# Side-chain changes in a nanobody designed against a DUF5678 domain

The target is a DUF5678 domain-containing protein from Planctomycetota: MDELLTTKEIEDRFAPDWVLIGEPQTDDEQRLLRGRVLFHSPDRDEVYRKAKELHLDRVAVRFLGTWPDDMALVL

The starting binder is a nanobody (VHH): QVQLVESGGGLVQPGGSLRLSCAASGSSVSLHNMGWYRQAPGEQRESVASMTTGGTTNYADSVKGRFTISRDNAKNTVALQMNSLKPEDTAVYYCHARRERPGEVMFYWGQGTQVTVSS

Folding the sequences together gives this model.
């Protein structure tokens, strides 16, 4: 994935997967605004493993699915 | 954007001490789980010390009692005091920050600082 996408574009294209986002651009409160999707998978562990392999200085991992209330607190 | 810059590395004799510092910009260290990792040539990067936002610390068994992680919110820095250094501590040391939100985690790494323990 070579382009910077807004969070809405990322959600539209990759839901309900977990996504690894490089070059994340954030607002003043570090909320993600846009980034480059480097990898995606329905499996969270696969995405975290990929993040470790890439050794990038700044990345975000984001879940694009829905959480049950109790699982939203685990991440 | 959040950026981490390590300093304080160098060459030291066995038994010596070094203090590493990680200066953060773009956000407060108090909002992040902070940590130090190290990587020796040919080895995987390993966690050395960590501190949660609440101040709870954790250390690798190999460094317990010798290394201390600390945080200075006013200077926006995290430090690693390394005492009783051994040749086995030779590695590149990386500052790491992690900020978690529901469904989202931001990870940040510094560029690393070399620590060499040799006579």
């Amino acid at each position: 994935m070579d382009e910077l996408l807004t969070t809405k574009e990322i959600e539209d294209r990759f839901a309900p997967d977990w996504v690894l986002i490089g070059e994340p651009q954030t607002d003043d409160e570090q909320r993600l605004l846009r980034g480059r999707v480097l990898f995606h998978s329905p499996d969270r562990d696969e995405v975290y493993r990929k993040a470790k392999e890439l050794h990038l200085d700044r990345v975000a991992v984001r879940f694009l699915g829905t959480w049950p209330d109790d699982m939203a607190l685990v991440l | 954007q959040v950026q981490l810059v390590e300093s304080g590395g160098g060459l030291v004799q066995p038994g010596g001490s070094l203090r590493l510092s990680c200066a953060a910009s773009g956000s407060s260290v108090s909002l992040h789980n902070m940590g130090w990792y190290r990587q020796a040539p040919g080895e995987q990067r390993e966690s050395v010390a960590s501190m949660t936002t609440g101040g709870t610390t954790n250390y690798a068994d190999s460094v317990k009692g010798r290394f201390t992680i600390s945080r200075d919110n006013a200077k926006n820095t995290v430090a690693l005091q390394m005492n009783s250094l051994k040749p086995e501590d030779t590695a590149v040391y990386y500052c790491h920050a992690r900020r978690e939100r529901p469904g989202e985690v931001m990870f940040y790494w510094g560029q690393g600082t070399q620590v060499t323990v040799s006579s």

Residues are numbered sequentially along each chain, without an antibody numbering scheme. All structures and effects on binding described here are computational predictions, not measurements.

The site centres on a target strand, Arg58 to Phe63, and the preceding loop, His55 to Asp57. It also takes in loop residues between Pro24 and Leu32, helical Tyr48 and terminal Leu75. In the starting model, the binder's Gly103, Val105 and Phe107 in CDR3 and framework Trp109 pair backbone to backbone with target Phe63, Val61, Val59 and Asp57, respectively. Target Gln30 is surrounded by the binder's N-terminus, CDR1 and CDR3. The starting design is the first running best.

## Variant 1: S27K

The binder with S27K is predicted to bind the target less avidly than the running best. Ser27, in CDR1, hydrogen-bonds to target Gln30 and packs against it. With lysine the model finds no reliable binding arrangement, perhaps because a long side chain cannot reproduce that short-range contact. Ser27 stays.

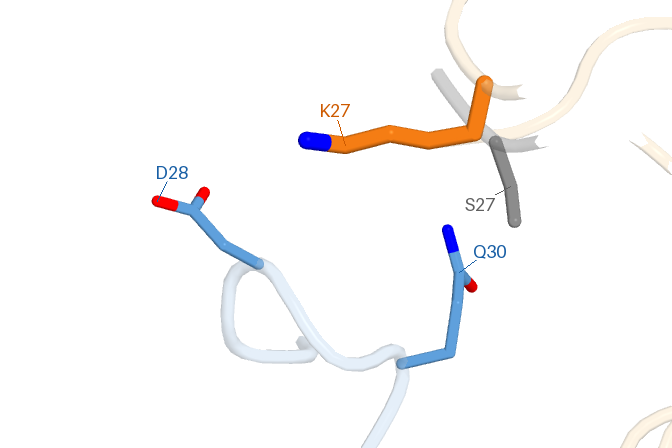
S27K near target Asp28 and Gln30, with the old side chain in gray, the new one in orange and target residues in blue. In every panel, a dashed line is a polar contact in that particular model; the text follows the consensus of the predictions, so the two can differ.

## Variant 2: R101T, M106V and F107Y

Following R101T, M106V and F107Y, the target is expected to be bound far worse than by the running best. All three lie in CDR3. Arg101 hydrogen-bonds to the backbone of target Glu29 and Gln30 and rests on Arg31, Met106 packs against target Pro24 and Ala60, and Phe107 against target Val59 and Val61. The variant cannot be placed with confidence. The shorter threonine and valine may lack reach, but no single change can be blamed, and none is kept.

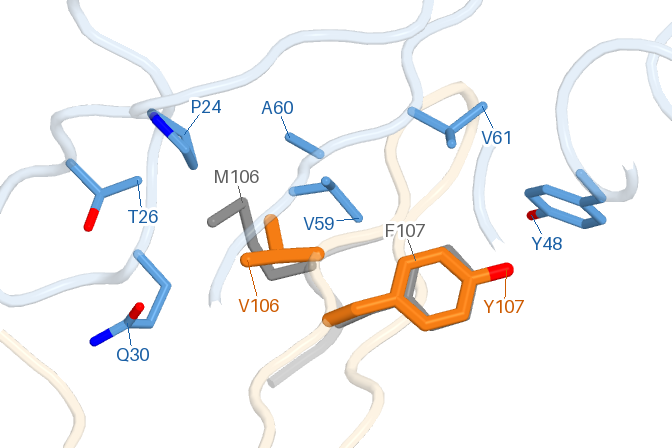
F107Y and M106V with target Pro24, Thr26, Gln30, Tyr48 and Val59 to Val61.

## Variant 3: F107E

In this binder, F107E raises predicted affinity. Glu107 keeps the backbone pairing and packing with target Val59 but gives up the ring's contact with Val61. Its neighbours gain: binder Glu104 now packs on target Leu32 and hydrogen-bonds to its backbone, and Met106 reaches target Thr26. The carboxylate makes no salt bridge, so the benefit may come from CDR3 settling more closely once the ring is gone. This variant becomes the running best.

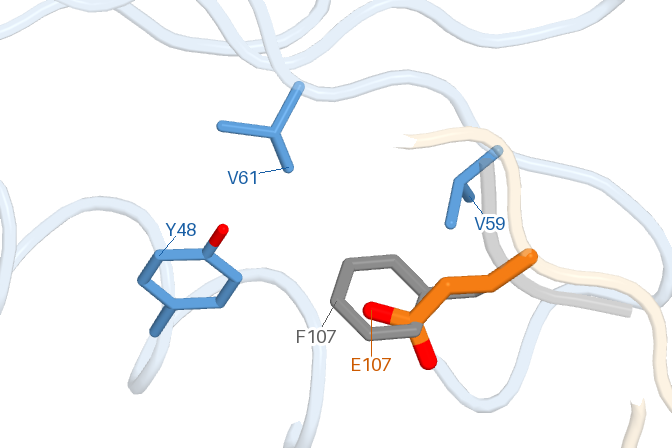
F107E beside target Tyr48, Val59 and Val61.

## Variant 4: P102Y

For this binder, P102Y is computed to hinder binding greatly. Pro102, in CDR3, only grazes target Trp67, yet its replacement leaves the complex poorly defined. Direct contacts do not explain this. Proline restricts the backbone and may shape the turn leading into the paired strand, so the loss could be conformational. Pro102 is retained.

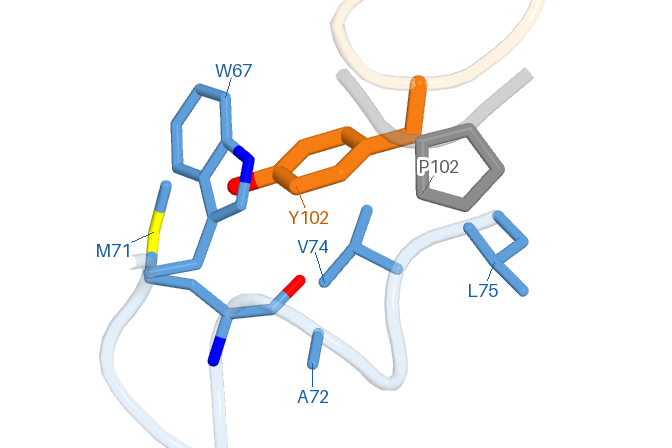
P102Y with target Trp67, Met71, Ala72, Val74 and Leu75.

## Variant 5: M106E

The binder with M106E is expected to bind far less avidly than the running best. Met106 lies against target Pro24, Thr26 and Ala60, a largely nonpolar patch suited to a flexible hydrophobic side chain. With glutamate, no dependable complex emerges. A carboxylate here would probably shed water without finding a compensating charge. The change is dropped.

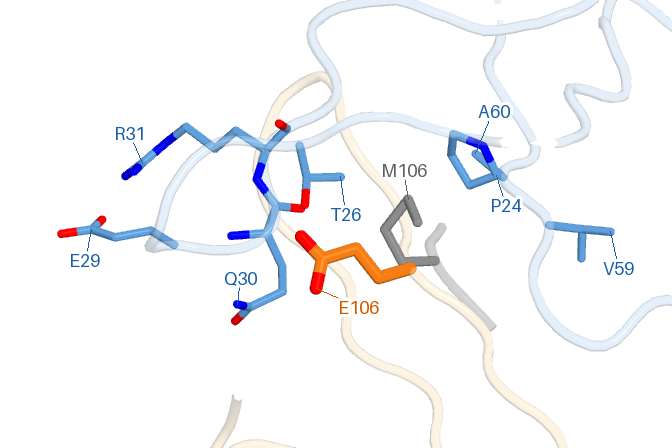
M106E, laid onto the earlier design's pose, with target Pro24, Thr26, Glu29 to Arg31, Val59 and Ala60.

## Variant 6: S27F, P102V and G103L

Following S27F, P102V and G103L, binding is predicted to be far worse than for the running best. The set removes the Ser27 hydroxyl that bonds to target Gln30, replaces the proline near target Trp67, and adds bulk where Gly103 pairs with target Phe63. The binder's position becomes uncertain. Separate changes at 27 and 102 were already unfavourable, so little can be concluded about Leu103. All three are discarded.

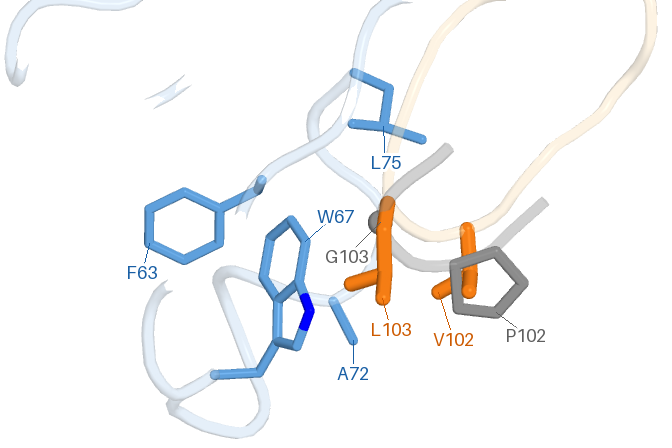
G103L and P102V, laid onto the earlier design's pose, with target Phe63, Trp67, Ala72 and Leu75.

## Variant 7: E107Y

In this binder, E107Y sharply lowers predicted affinity. Glu107 pairs with and packs against target Val59, whereas the tyrosine variant has no well-supported placement. Aromaticity alone is an incomplete explanation, since the original phenylalanine did form an interface. The added hydroxyl may make the ring too long for the space by target Val59 and Val61. Glu107 stays.

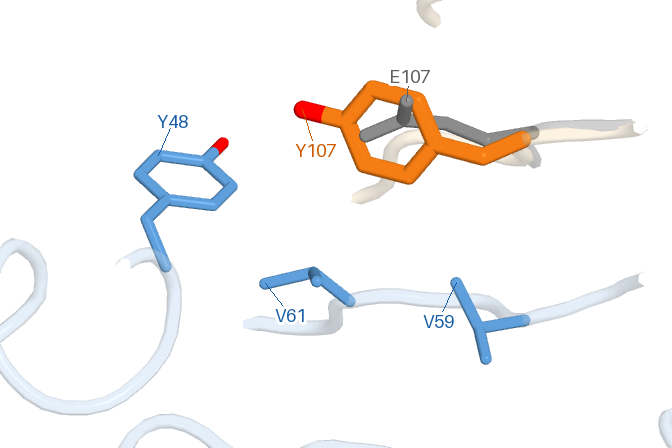
E107Y beside target Tyr48, Val59 and Val61.

## Variant 8: R101K

For this binder, R101K is predicted to hinder binding severely. Arg101 hydrogen-bonds to the backbone of target Glu29 and Gln30 and packs on Arg31, despite their like charges. Lysine gives no convincing complex. It keeps the potentially repulsive charge while losing the flat guanidinium group, which may be what suits both the backbone and the packing. The running best is unchanged.

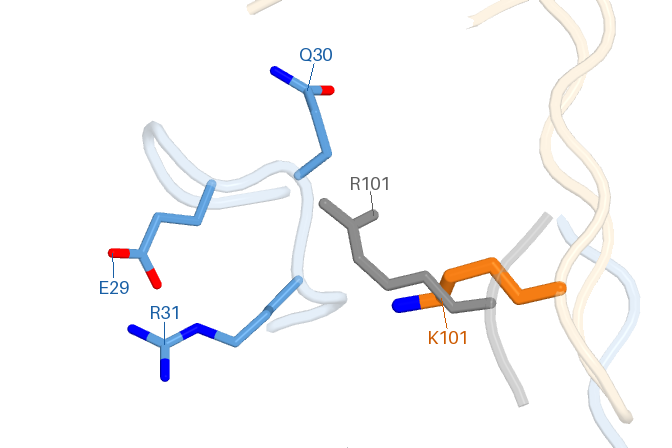
R101K with target Glu29, Gln30 and Arg31.

## Variant 9: R99E

The binder with R99E should, by the calculation, bind far less avidly than the running best. Arg99, in CDR3, hydrogen-bonds to target Gln30 and to the backbone of Glu29. After the charge reversal, the model cannot settle on a binding mode. Glutamate cannot donate those bonds and brings negative charge toward an acidic loop, either of which could account for the loss. Arg99 is kept.

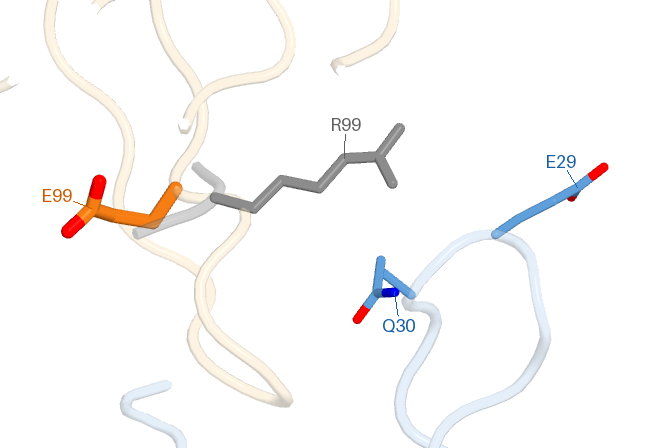
R99E with target Glu29 and Gln30.

## Variant 10: S27Q

Following S27Q, the target is expected to be bound far worse than by the running best. Glutamine could in principle replace the hydrogen bond from Ser27 to target Gln30, but the resulting complex is unreliable. As with lysine, a polar group held farther from the backbone seems a poor substitute for the compact hydroxyl. Serine remains.

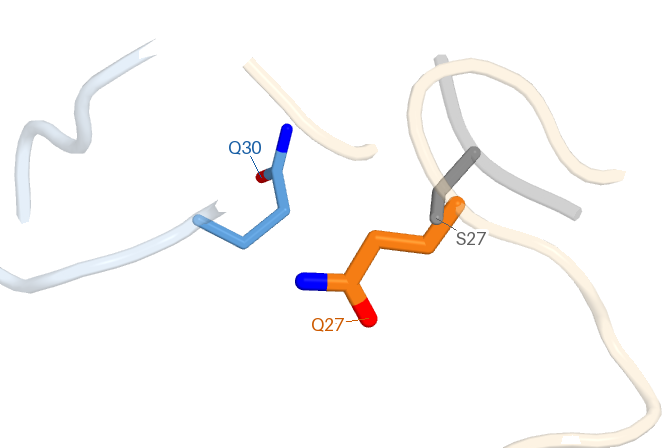
S27Q beside target Gln30.

## Variant 11: V105I

In this binder, V105I lowers predicted affinity. Val105 sits within the paired CDR3 strand, bonding through its backbone to target Val61 and packing against Leu75. Isoleucine is also hydrophobic and β-branched, yet leaves the binder's placement in doubt. One extra methylene may be more than this space accepts. The change is not carried forward.

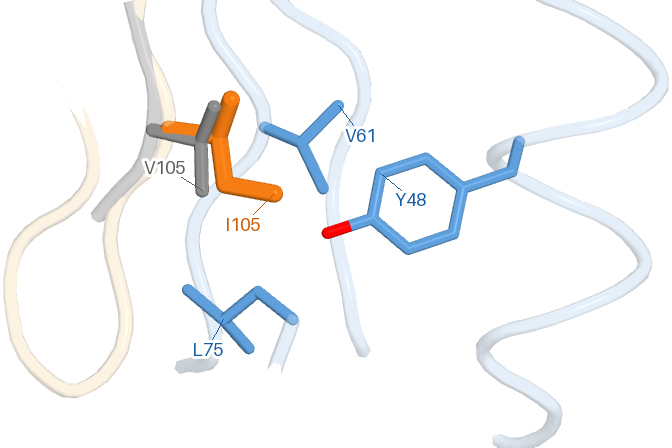
V105I with target Tyr48, Val61 and Leu75.

## Variant 12: G26S, R101F and E104D

For this binder, G26S, R101F and E104D together are computed to hinder binding greatly. Gly26, in CDR1, makes a backbone hydrogen bond to target Gln30. Arg101 bonds to the target backbone at Glu29 and Gln30, and Glu104 contacts target Leu32 while forming a salt bridge with Arg62. No clear complex results. Phenylalanine cannot donate side-chain hydrogen bonds, and aspartate may be too short to serve both partners, but these effects are not separated. None is adopted.

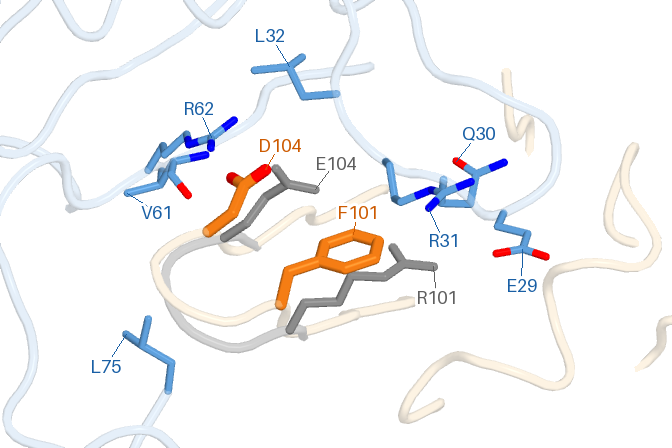
E104D and R101F with target Glu29 to Leu32, Val61, Arg62 and Leu75.

## Variant 13: R98K, R101G and G103Q

The binder with R98K, R101G and G103Q is predicted to bind far less avidly than the running best. Within CDR3, Arg98 only brushes target Tyr48 and Leu75, Arg101 grips the target's Glu29 to Arg31 segment, and Gly103 pairs with target Phe63. The model is unsure where this variant sits. Removing the side chain at 101 is a plausible cause, though the other changes may contribute. The set is dropped.

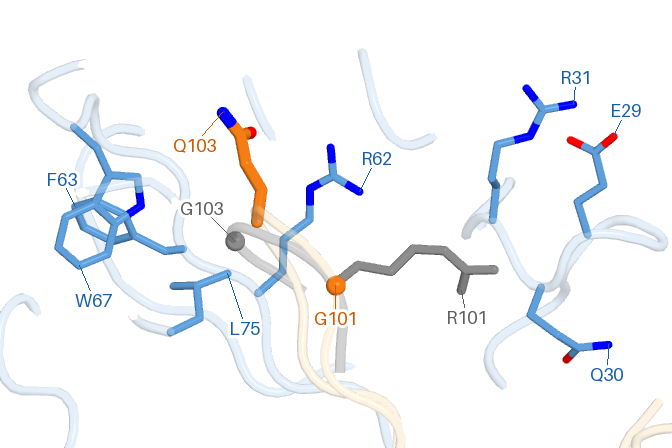
G103Q and R101G with target Glu29 to Arg31, Arg62, Phe63, Trp67 and Leu75.

## Variant 14: G103R

Following G103R, the target is predicted to be bound better than by the running best. Arg103 preserves the backbone pairing with target Phe63 and adds a hydrogen bond to the backbone of Gly65. Elsewhere, binder framework Arg45 comes to rest against target His55. The position evidently has room for a side chain, and arginine's reach to a further backbone group may explain the gain. This variant, carrying F107E and G103R, becomes the running best.

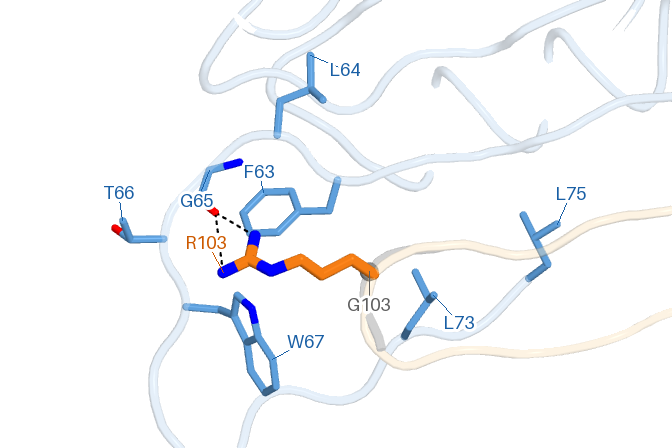
G103R with target Phe63 to Trp67, Leu73 and Leu75.

## Variant 15: R98F

In this binder, R98F greatly lowers predicted affinity. Neither residue at 98 makes a persistent target contact in these models. The visible difference is that binder Glu104 shifts its packing from target Leu32 to Arg62, which hardly explains so large a loss. Arg98 may help support the conformation of CDR3, and it is retained.

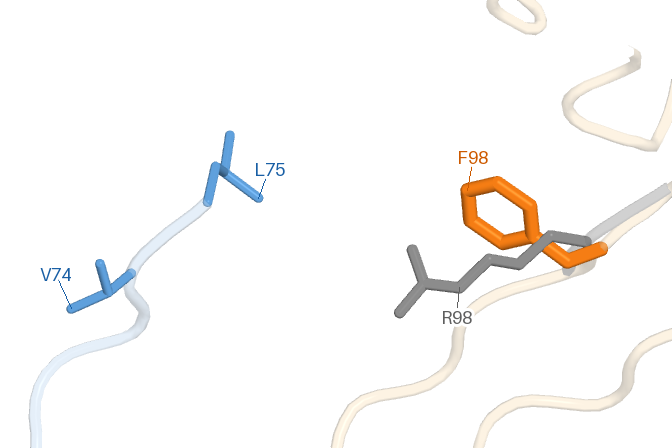
R98F near target Val74 and Leu75.

## Variant 16: R103V

For this binder, R103V is expected to hinder binding. Valine keeps the backbone pairing with target Phe63 but loses the hydrogen bond to Gly65, and binder Glu104 again trades packing on target Leu32 for Arg62. This supports the idea that arginine helps through its long polar side chain, which a short hydrophobic one cannot imitate. Arg103 stays in the running best.

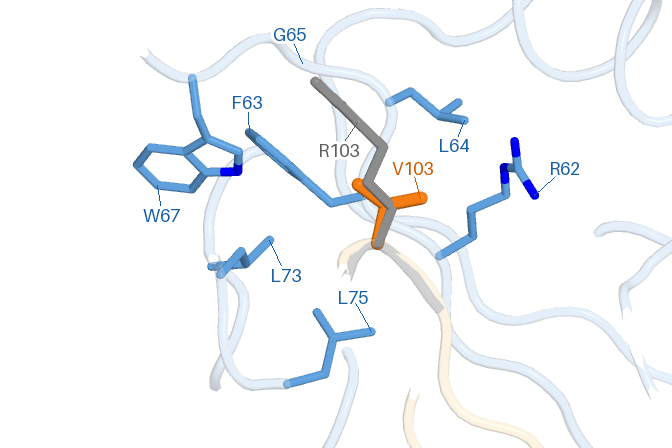
R103V with target Arg62 to Gly65, Trp67, Leu73 and Leu75.

## Variant 17: E107Y

The binder with E107Y, now alongside Arg103, is predicted to bind far less avidly than the running best. Glu107 pairs with and packs on target Val59, and tyrosine once more yields no trustworthy complex. The same result in two backgrounds suggests a local misfit that Arg103 cannot offset. Glu107 is kept.

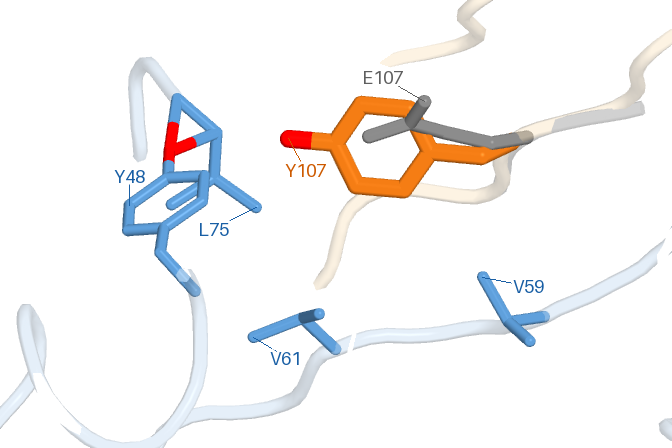
E107Y with target Tyr48, Val59, Val61 and Leu75.

## Variant 18: T56I, R101H and R103G

Following T56I, R101H and R103G, the target is expected to be bound better than by the running best. Position 56, in CDR2, has no lasting target contact before or after. His101 keeps the hydrogen bond to the backbone of target Glu29 and the packing on Arg31, while losing the bond to Gln30 and the proximity of like charges. Gly103 still pairs with target Phe63 but gives up the Gly65 bond. Binder Arg99, Glu104 and Tyr108 gain packing on target Glu29, Arg62 and Gln30, respectively.

Histidine is flat, can donate a hydrogen bond and is mostly neutral, so it may preserve arginine's useful features without the repulsion. No variant isolates that effect, and the gain belongs to the set. All three changes enter the running best.

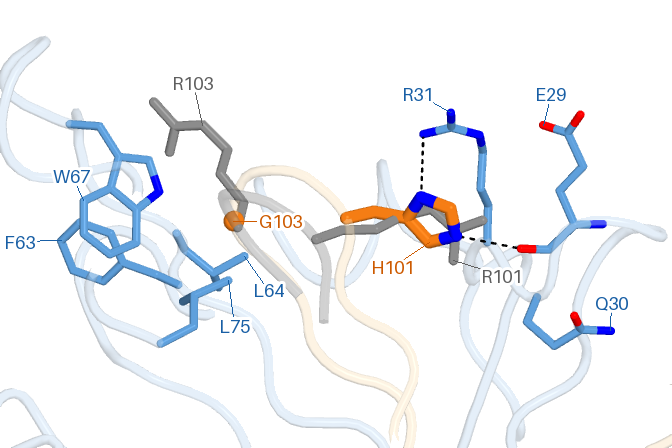
R103G and R101H with target Glu29 to Arg31, Phe63, Leu64, Trp67 and Leu75.

## Variant 19: S27R

In this binder, S27R lowers predicted affinity. Arg27 exchanges serine's hydrogen bond to target Gln30 for packing on that residue and a salt bridge with Asp28. Binder His32 and Tyr108 gain hydrogen bonds to Gln30, but Val2 loses its packing there. Binder Arg99 gains a salt bridge with target Glu29 while losing its backbone bond and packing. The new charge pairs, probably exposed to solvent, apparently do not repay the disturbance of the original fit. Ser27 stays.

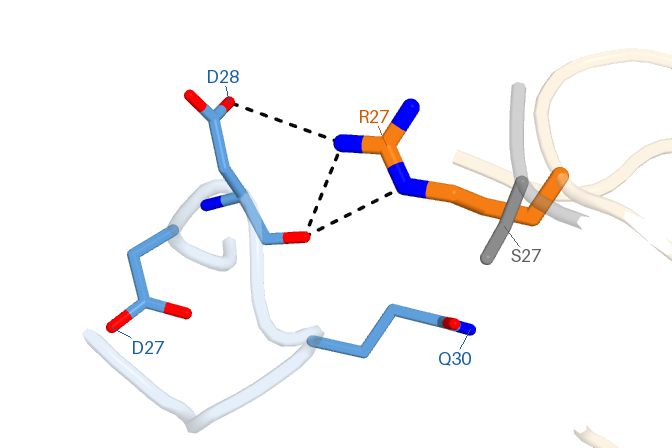
S27R with target Asp27, Asp28 and Gln30.

## The resulting design

The overall best is variant 18, which differs from the start by T56I, R101H and F107E: QVQLVESGGGLVQPGGSLRLSCAASGSSVSLHNMGWYRQAPGEQRESVASMTTGGITNYADSVKGRFTISRDNAKNTVALQMNSLKPEDTAVYYCHARREHPGEVMEYWGQGTQVTVSS

It is predicted to bind far better than the starting design, although confidence in its modelled interface is only moderate.

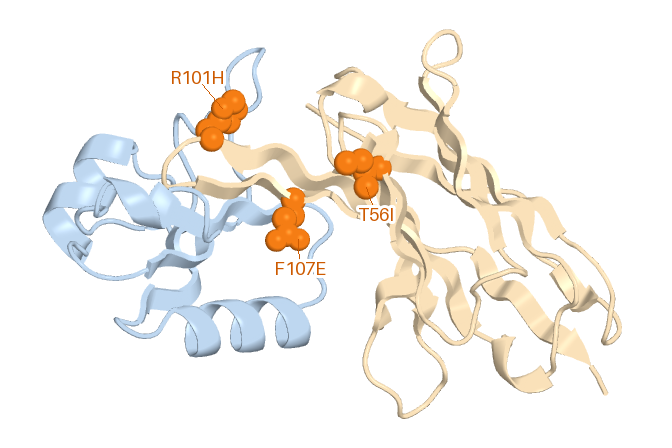
The whole final complex, with the target in pale blue, the binder in pale orange and side chains that differ from the start as orange spheres.

## What the predictions favor for this target

The predictions favor a binder that pairs its backbone with target Asp57, Val59, Val61 and Phe63, here through Trp109, Glu107, Val105 and Gly103. Along this strand they prefer glutamate at binder position 107 and valine at 105, against target Leu75. Position 106 suits a hydrophobic methionine spanning target Pro24, Thr26, Leu32 and Ala60, and Glu104 links target Leu32 with Arg62. Position 103 accepts glycine or an arginine that reaches target Gly65.

The other anchor is the target's Glu29 to Arg31 loop. The models favor a small hydroxyl at binder position 27 and arginine at 99, with Val2 and Tyr108 packing around target Gln30. At 101 they favor a flat hydrogen-bond donor, histidine in the best design. Pro102 and Arg98 appear worth keeping despite sparse contacts, and Arg98 bonds to the backbone of target Leu75 in the final model.

The predictions argue against longer side chains at 27, acidic ones at 99 or 106, and tyrosine at 102 or 107. Even the conservative V105I and R101K are disfavored, and added salt bridges need not help when they disturb an existing close fit.